# Designing a nanobody against ribosomal protein L19

How does a binder grip a surface that mixes acidic and basic side chains, a few hydrophobic groups and a glycine-rich loop? Charged groups and exposed backbone are comfortable in water, so whatever covers them must offer suitable partners in return. That is the problem posed by this site on 50S ribosomal protein L19 from unclassified Elusimicrobiota.

Target sequence: MHIDIEKLSLEELLELNRRVVRRIDYLHSLKTRVHLDRFEPGDSVSFQSDGHAVRGLVVRVNSKTLSIRTKDAHWNIHPRFVTKLPETGGKAPPVLEELGTKSNKPKQDK

Starting nanobody: QVQLVESGGGLVQAEGSLRLSCLVSGDDLSRYSAGWYRQAPGKQREFVARIIPSGETFYADSVRGRFTISKDNSKKTLYLQMGSLQPEDTAVYYCRLTRYTEYWGQGTQVTVSS

Here is the predicted structure of the unmutated complex.
Amino acid sequence: MHIDIEKLSLEELLELNRRVVRRIDYLHSLKTRVHLDRFEPGDSVSFQSDGHAVRGLVVRVNSKTLSIRTKDAHWNIHPRFVTKLPETGGKAPPVLEELGTKSNKPKQDK
Amino acid sequence: QVQLVESGGGLVQAEGSLRLSCLVSGDDLSRYSAGWYRQAPGKQREFVARIIPSGETFYADSVRGRFTISKDNSKKTLYLQMGSLQPEDTAVYYCRLTRYTEYWGQGTQVTVSS
């Protein structure tokens, strides 16, 4: 990095600071969006609360958080702290479905 | 093979309604989380609605109150009832089933004229 801040006027420093803060905020929002993109409403998830794993369902993907309904409460949790769980339902398919060798056809068991 | 075939798309005036259907063959619909997604020209595919095996439903904020997802397991058909349609709802609509992997239909075009 090659910026000589000691040669900038006060006015130039204030403008640089405003631009730096905006850029940092933008980059943080991109990182949060990447985390959020892993989730959809209806996903089963877990997170840690007071040293205990808590399970719930994602009911909404917000701009910066996930809204999660648990047995006893509704939570807004940053996605970095949330783990996606396998969906419940019928029996798990045989491991063979993970081979992923099928042509362009839909997978047989999935 | 699991296969998904959407139908029911078309041209409709603003404030109108459409019902999309997705016929599932090759497995039991009740085993899957099932949903609808849409993609407008030049945009990323987005979530619209989902029904999970328990029967609970979930919606994107942009369609809540206007769209209703449902299914009929005996007919192996997933539905999306779309009401109060607006031009911004114009997109190709895809059905999706997932359990351990995902299956997609080919899509059906919905066009809402102003």

All structures and outcomes here are computed, not measured: each verdict on binding comes from a predicted interface score. Numbering runs sequentially along each chain rather than following an antibody scheme.

Initially, the nanobody's Tyr37, Arg50 and Arg96 surround target Glu40, while its Phe47 and Phe58 rest against target Pro41. Each round makes swaps in the current lead, the best design so far, within its binding loops, CDR1 to CDR3.

## Round 1

Glu102→Trp is inferior to the starting design by the score. This CDR3 glutamate has no stable partner, whereas tryptophan reaches target Gly100 in a shifted pose. That contact apparently does not repay the rearrangement, and the swap is dropped.

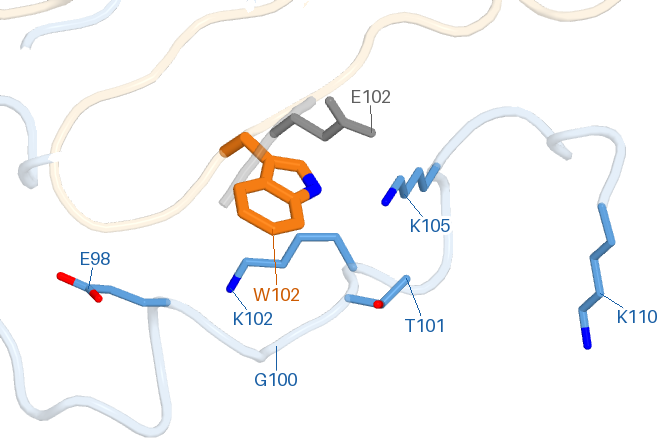
Glu102→Trp near target Gly100, with the old side chain gray, the new one orange and target residues blue. Dashes in these pictures mark polar contacts in a single prediction; the text follows the consensus of the predictions, so the two can differ.

## Round 2

Ser33→Lys + Tyr100→Asp is superior by the score and becomes the current lead. In CDR1, serine only grazes target Glu87. The longer, positive lysine forms a salt bridge with it and hydrogen-bonds to target Ser44 and the Gly42 backbone.

In CDR3, aspartate rests on target Thr88, giving up tyrosine's hydrogen bonds to the target backbone at Gly90 and Ala92. The pose shifts, binder Ile52 meets target Leu57, and binder Arg50 loses its bridge to target Glu87. Neither swap can take sole credit.

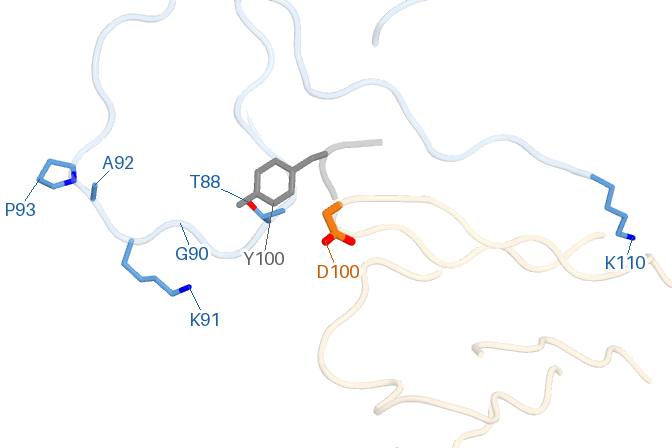
Tyr100→Asp beside target Thr88, Gly90 and Ala92.

## Round 3

Glu56→Tyr + Asp100→Gln + Thr101→Val is far inferior by the score. Neutral tyrosine lies against target Leu96, sacrificing CDR2's salt bridge to target Arg69. Glutamine loses the contact with target Thr88, and valine, like threonine, finds no partner. The lost charge pair is a plausible cause, although the pose also moves and binder Tyr37 loses its packing against target Glu40.

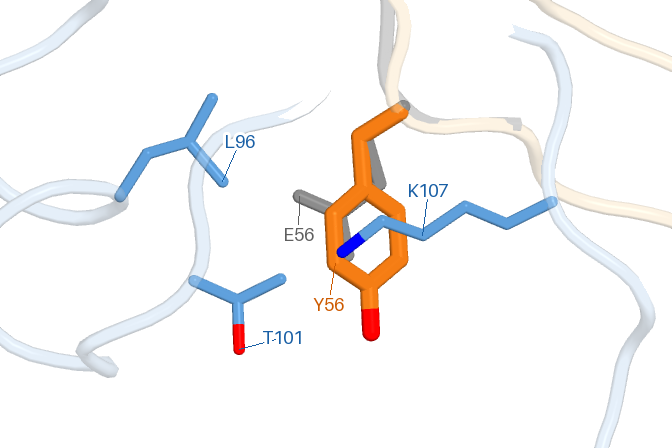
Glu56→Tyr near target Leu96, with the old binder laid onto the new pose.

## Round 4

By the score, Ile52→Val + Arg96→Asp + Arg99→Met is far inferior, and no reliable complex emerges. In the lead, binder Ile52 touches target Leu57, binder Arg96 pairs with target Glu40, and binder Arg99 skims target Glu87 and Thr88. Placing an acid opposite Glu40 probably causes repulsion, but that swap is not tested alone.

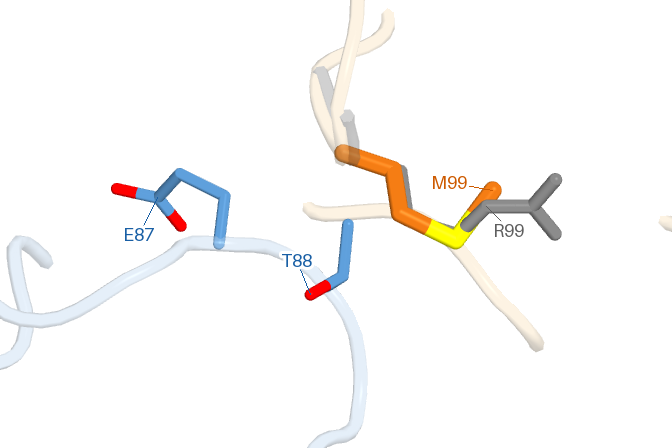
Arg99→Met near target Glu87 and Thr88, with the variant overlaid on the earlier pose.

## Round 5

Lys33→Ser + Ile52→Val + Thr101→Gly scores as inferior. Serine loses lysine's polar bonds, although binder Arg50 regains target Glu87. Valine, a carbon smaller than isoleucine, leaves target Leu57 and merely brushes Gly42. Binder position 101 stays unengaged, so lost bonding or lost hydrophobic packing seems the likelier explanation.

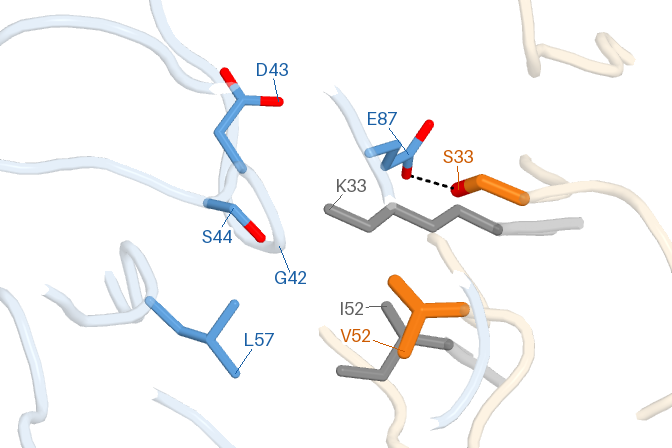
Lys33→Ser + Ile52→Val among target Gly42, Ser44, Leu57 and Glu87.

## Round 6

Arg50→Val + Ile52→Gly is far inferior by the score and cannot be placed with confidence. In the lead, the arginine bridges to target Asp43 and hydrogen-bonds to the Pro41 backbone. Valine's side chain can do neither, and glycine offers nothing to target Leu57. Together, the swaps probably strip too much from CDR2.

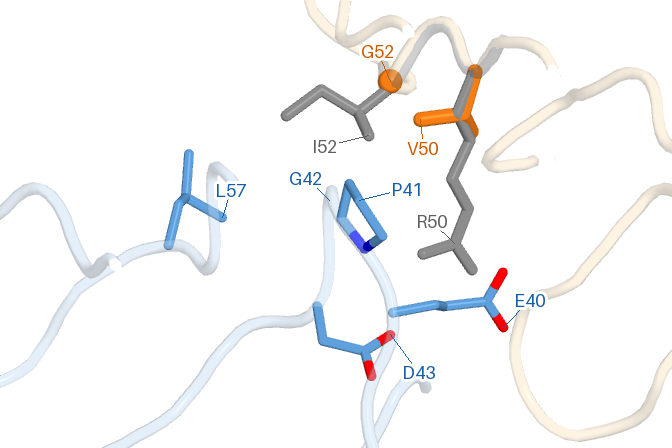
Arg50→Val + Ile52→Gly overlaid on the earlier pose, near target Pro41, Asp43 and Leu57.

## Round 7

Lys33→Ser + Thr101→Gly scores about level with the current lead, which stays. Lysine's bonds and binder Ile52's packing disappear, and Gly101 has no partner. Binder Arg50 and Asp61 may compensate by regaining target Glu87 and Arg60, respectively. Round 5 differs only by Ile52→Val, which points to valine as the liability in that combination.

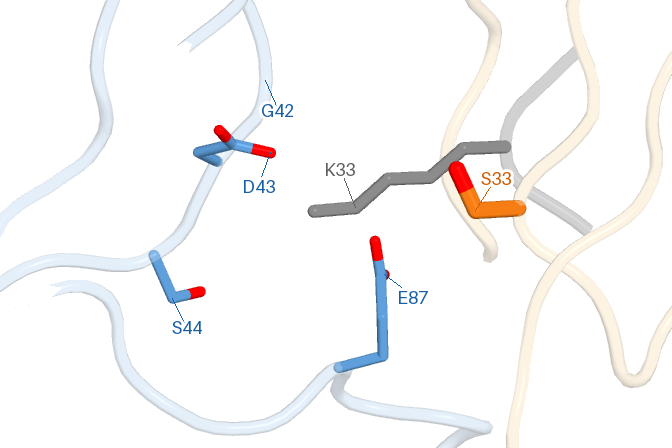
Lys33→Ser beside target Gly42, Ser44 and Glu87.

## Round 8

Arg99→Gly is superior by the score and is carried forward. The CDR3 arginine only skims target Glu87 and Thr88, and glycine sits just as lightly by Glu87 and Gly89, so these contacts do not explain the gain. Removing an underused, bulky side chain and freeing the backbone may help CDR3 settle against the target.

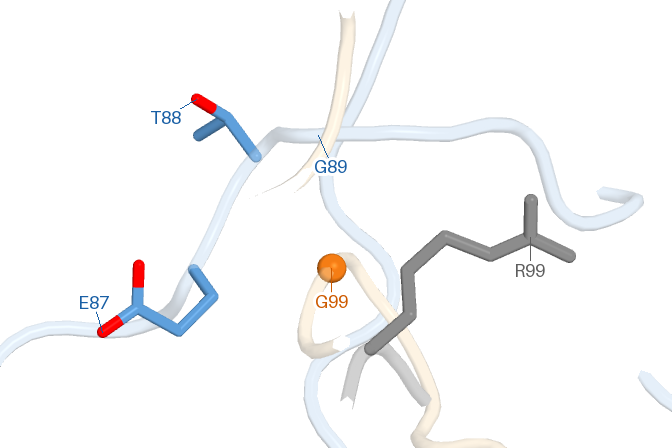
Arg99→Gly near target Glu87, Thr88 and Gly89.

## Round 9

Thr101→Arg leaves the score essentially unchanged and is not kept. Neither side chain holds a lasting contact with the target, and a charge without a partner presumably adds little.

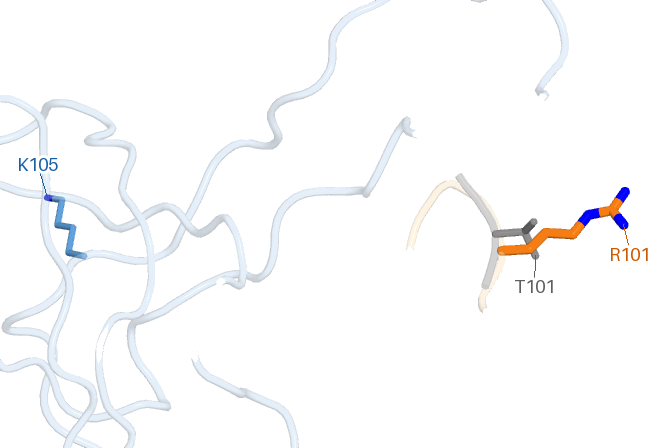
Thr101→Arg shown with target Lys105.

## Round 10

Tyr32→Pro + Ile52→Gly + Arg96→Lys is far inferior by the score, leaving no trustworthy pose. The swaps remove a ring lying against target Gly90, a light touch on Gly42 and Leu57, and an arginine paired with Glu40. Proline may distort CDR1, and lysine keeps the charge without arginine's broad hydrogen-bonding group, but the effects cannot be separated.

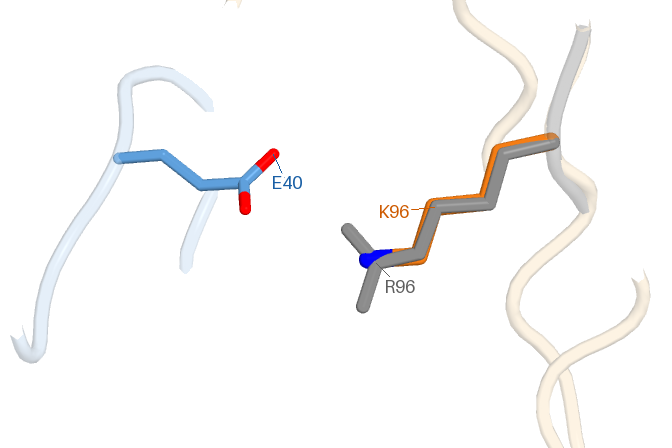
Arg96→Lys beside target Glu40, with the variant placed in the earlier pose.

## Round 11

On its own, Lys33→His is far inferior by the score. Histidine still touches target Glu87 but loses the salt bridge and the hydrogen bonds to Gly42 and Ser44. New bonds from binder Arg50 and Thr98 to target Glu87 do not rescue it. Since serine can be tolerated here, the rigid, mostly neutral ring probably also fits poorly.

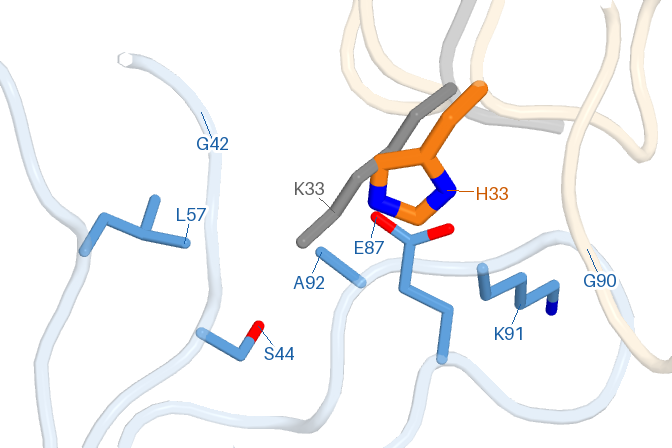
Lys33→His among target Gly42, Ser44 and Glu87.

## Round 12

Lys33→Ser + Thr98→Ser + Asp100→Thr roughly ties on the score, so the current lead stands. Lysine's network goes, but Ser98 hydrogen-bonds to target Glu87, which threonine only grazes. Binder Thr100 keeps aspartate's backbone bond to target Gly89 and trades packing on Lys91 for further bonding to Gly89. In the shifted pose, binder Asp27 and Tyr32 bond to the target Lys91 backbone. Gains and losses appear to cancel.

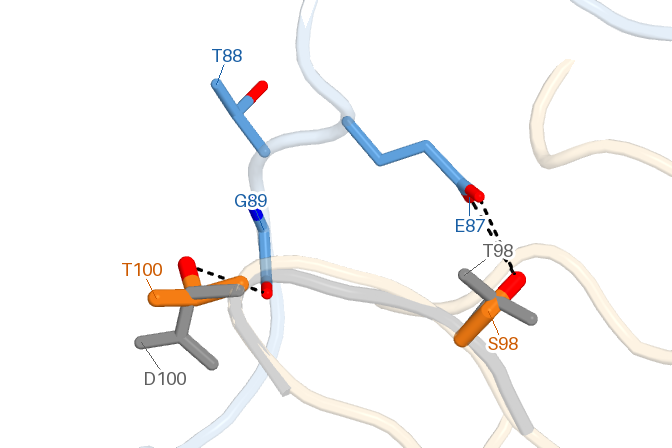
Asp100→Thr + Thr98→Ser near target Glu87 and Gly89, with the old binder laid onto the new pose.

## Round 13

With Arg31→Tyr + Lys33→Tyr, the design is far inferior by the score and has no dependable pose. Arginine's contact with target Gly90 and lysine's polar network are both at stake. A poorly fitting ring at binder position 33 would echo the histidine result, though Tyr31 may contribute.

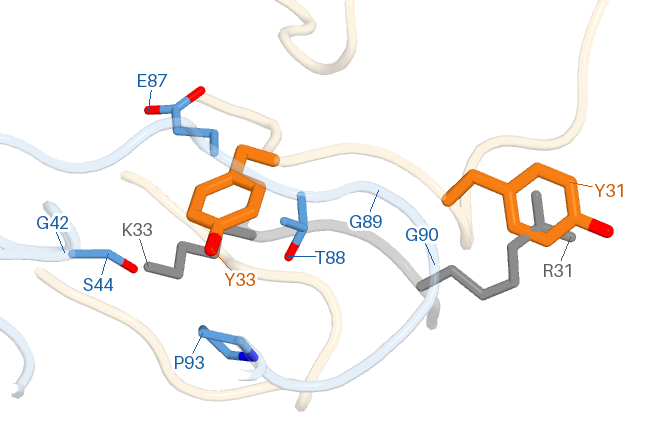
Lys33→Tyr + Arg31→Tyr with target Ser44, Glu87 and Gly90.

## Round 14

Thr98→Lys is far inferior by the score. Lysine presses against target Glu87 more closely than threonine does, yet forms no salt bridge. The contacts leave the drop unexplained, although crowding or repulsion near binder Lys33, which already pairs with that acid, is possible.

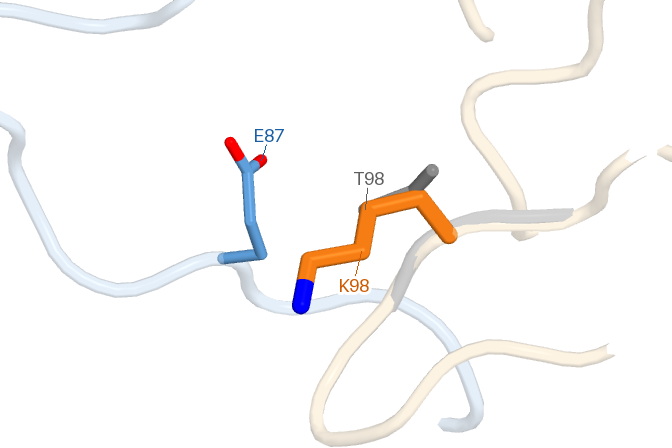
Thr98→Lys beside target Glu87, with the old binder superimposed on the new pose.

## Round 15

Arg31→Ser + Asp100→Lys + Thr101→Glu is superior by the score and becomes the current lead. Where arginine simply rests on target Gly90, the small serine hydrogen-bonds to that residue's backbone and touches Gly89. Binder Lys100 keeps the backbone bond to target Gly89 while packing against Thr88 instead of Lys91. Binder position 101, previously idle, now meets target Pro93.

The pose shifts, bringing binder Asp27 onto target Lys91. A closer fit along the glycine-rich loop probably explains the joint gain, since neither new charge forms a salt bridge with the target.

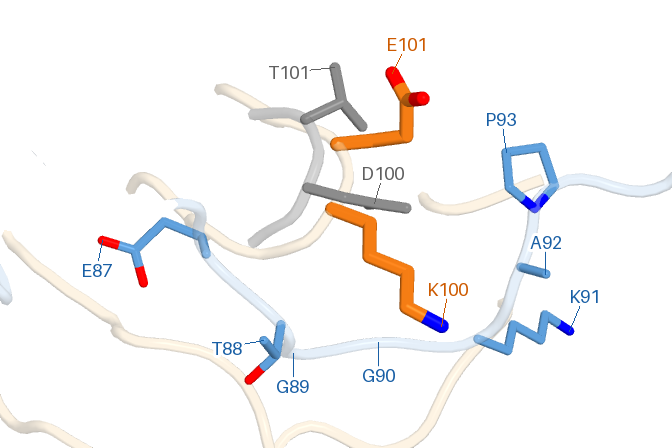
Asp100→Lys + Thr101→Glu along target Thr88, Gly89 and Pro93, with the old binder laid onto the new pose.

## Round 16

By the score, Lys33→Ser + Lys100→Asp + Glu101→Thr is far inferior. Serine loses lysine's network, aspartate scarcely reaches target Gly89, and threonine lets go of target Pro93. As the pose moves, binder Asp27 and Ser31 also lose loop contacts. Ser33 may be tolerable only when other contacts make up for it.

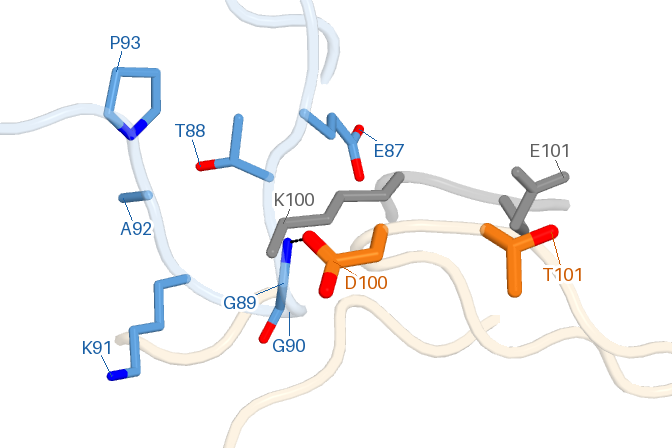
Lys100→Asp + Glu101→Thr near target Thr88, Gly89 and Pro93.

## Round 17

Gly99→Pro is far inferior by the score. Proline turns a glancing contact with target Glu87 into packing, but the pose shifts, binder Asp27 leaves target Lys91, and binder Ser31 leaves target Gly89. Its constrained backbone probably prevents a CDR3 shape that glycine allows.

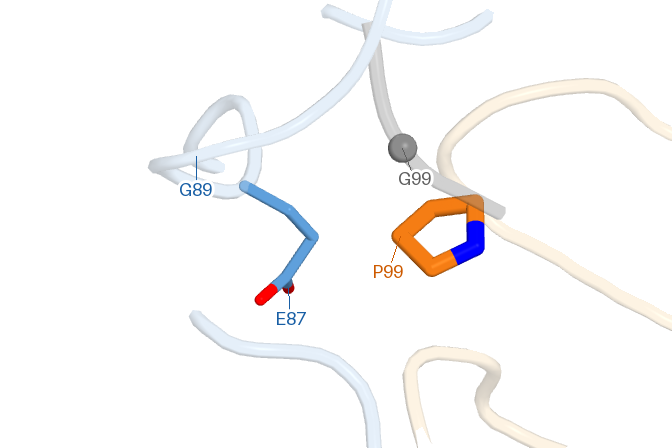
Gly99→Pro beside target Glu87 and Gly89.

## What this target wants

The best design comes from round 15 and is far superior to the start by the score. It carries Arg31→Ser + Ser33→Lys + Arg99→Gly + Tyr100→Lys + Thr101→Glu, and its interface is confidently predicted.

Final sequence: QVQLVESGGGLVQAEGSLRLSCLVSGDDLSSYKAGWYRQAPGKQREFVARIIPSGETFYADSVRGRFTISKDNSKKTLYLQMGSLQPEDTAVYYCRLTGKEEYWGQGTQVTVSS

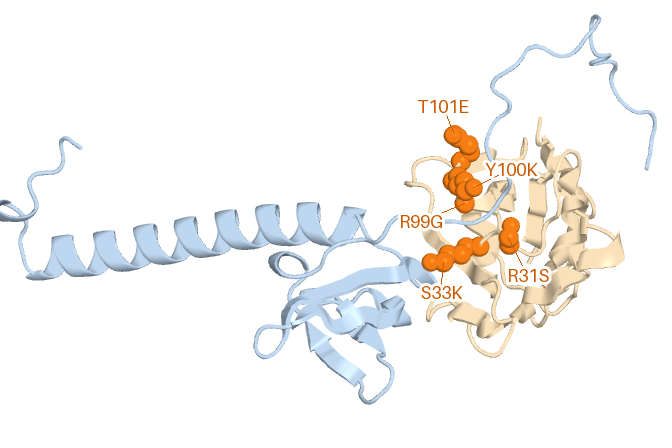
The final complex, with the target pale blue, the binder pale orange and side chains that differ from the start as orange spheres.

The predictions favor well-placed positive side chains facing the target's acids: binder Arg50 and Arg96 at target Glu40, with Arg50 also reaching Asp43, and binder Lys33 at target Glu87. Around them, the best design keeps binder Tyr37 bonded to target Glu40, aromatic Phe47 and Phe58 on target Pro41, hydrophobic Ile52 on target Leu57, and acidic Glu56 opposite target Arg69.

Along the target's glycine-rich loop, the models favor backbone hydrogen bonds and close packing, supplied by binder Gly26, Asp27, Ser31, Tyr32, Lys100 and Glu101, with flexible Gly99 alongside. They disfavor rings at binder position 33, lysine at 98, proline at 99 and tryptophan at 102, as well as combinations that shrink Ile52 or remove the charge pairs at 50, 56 or 96.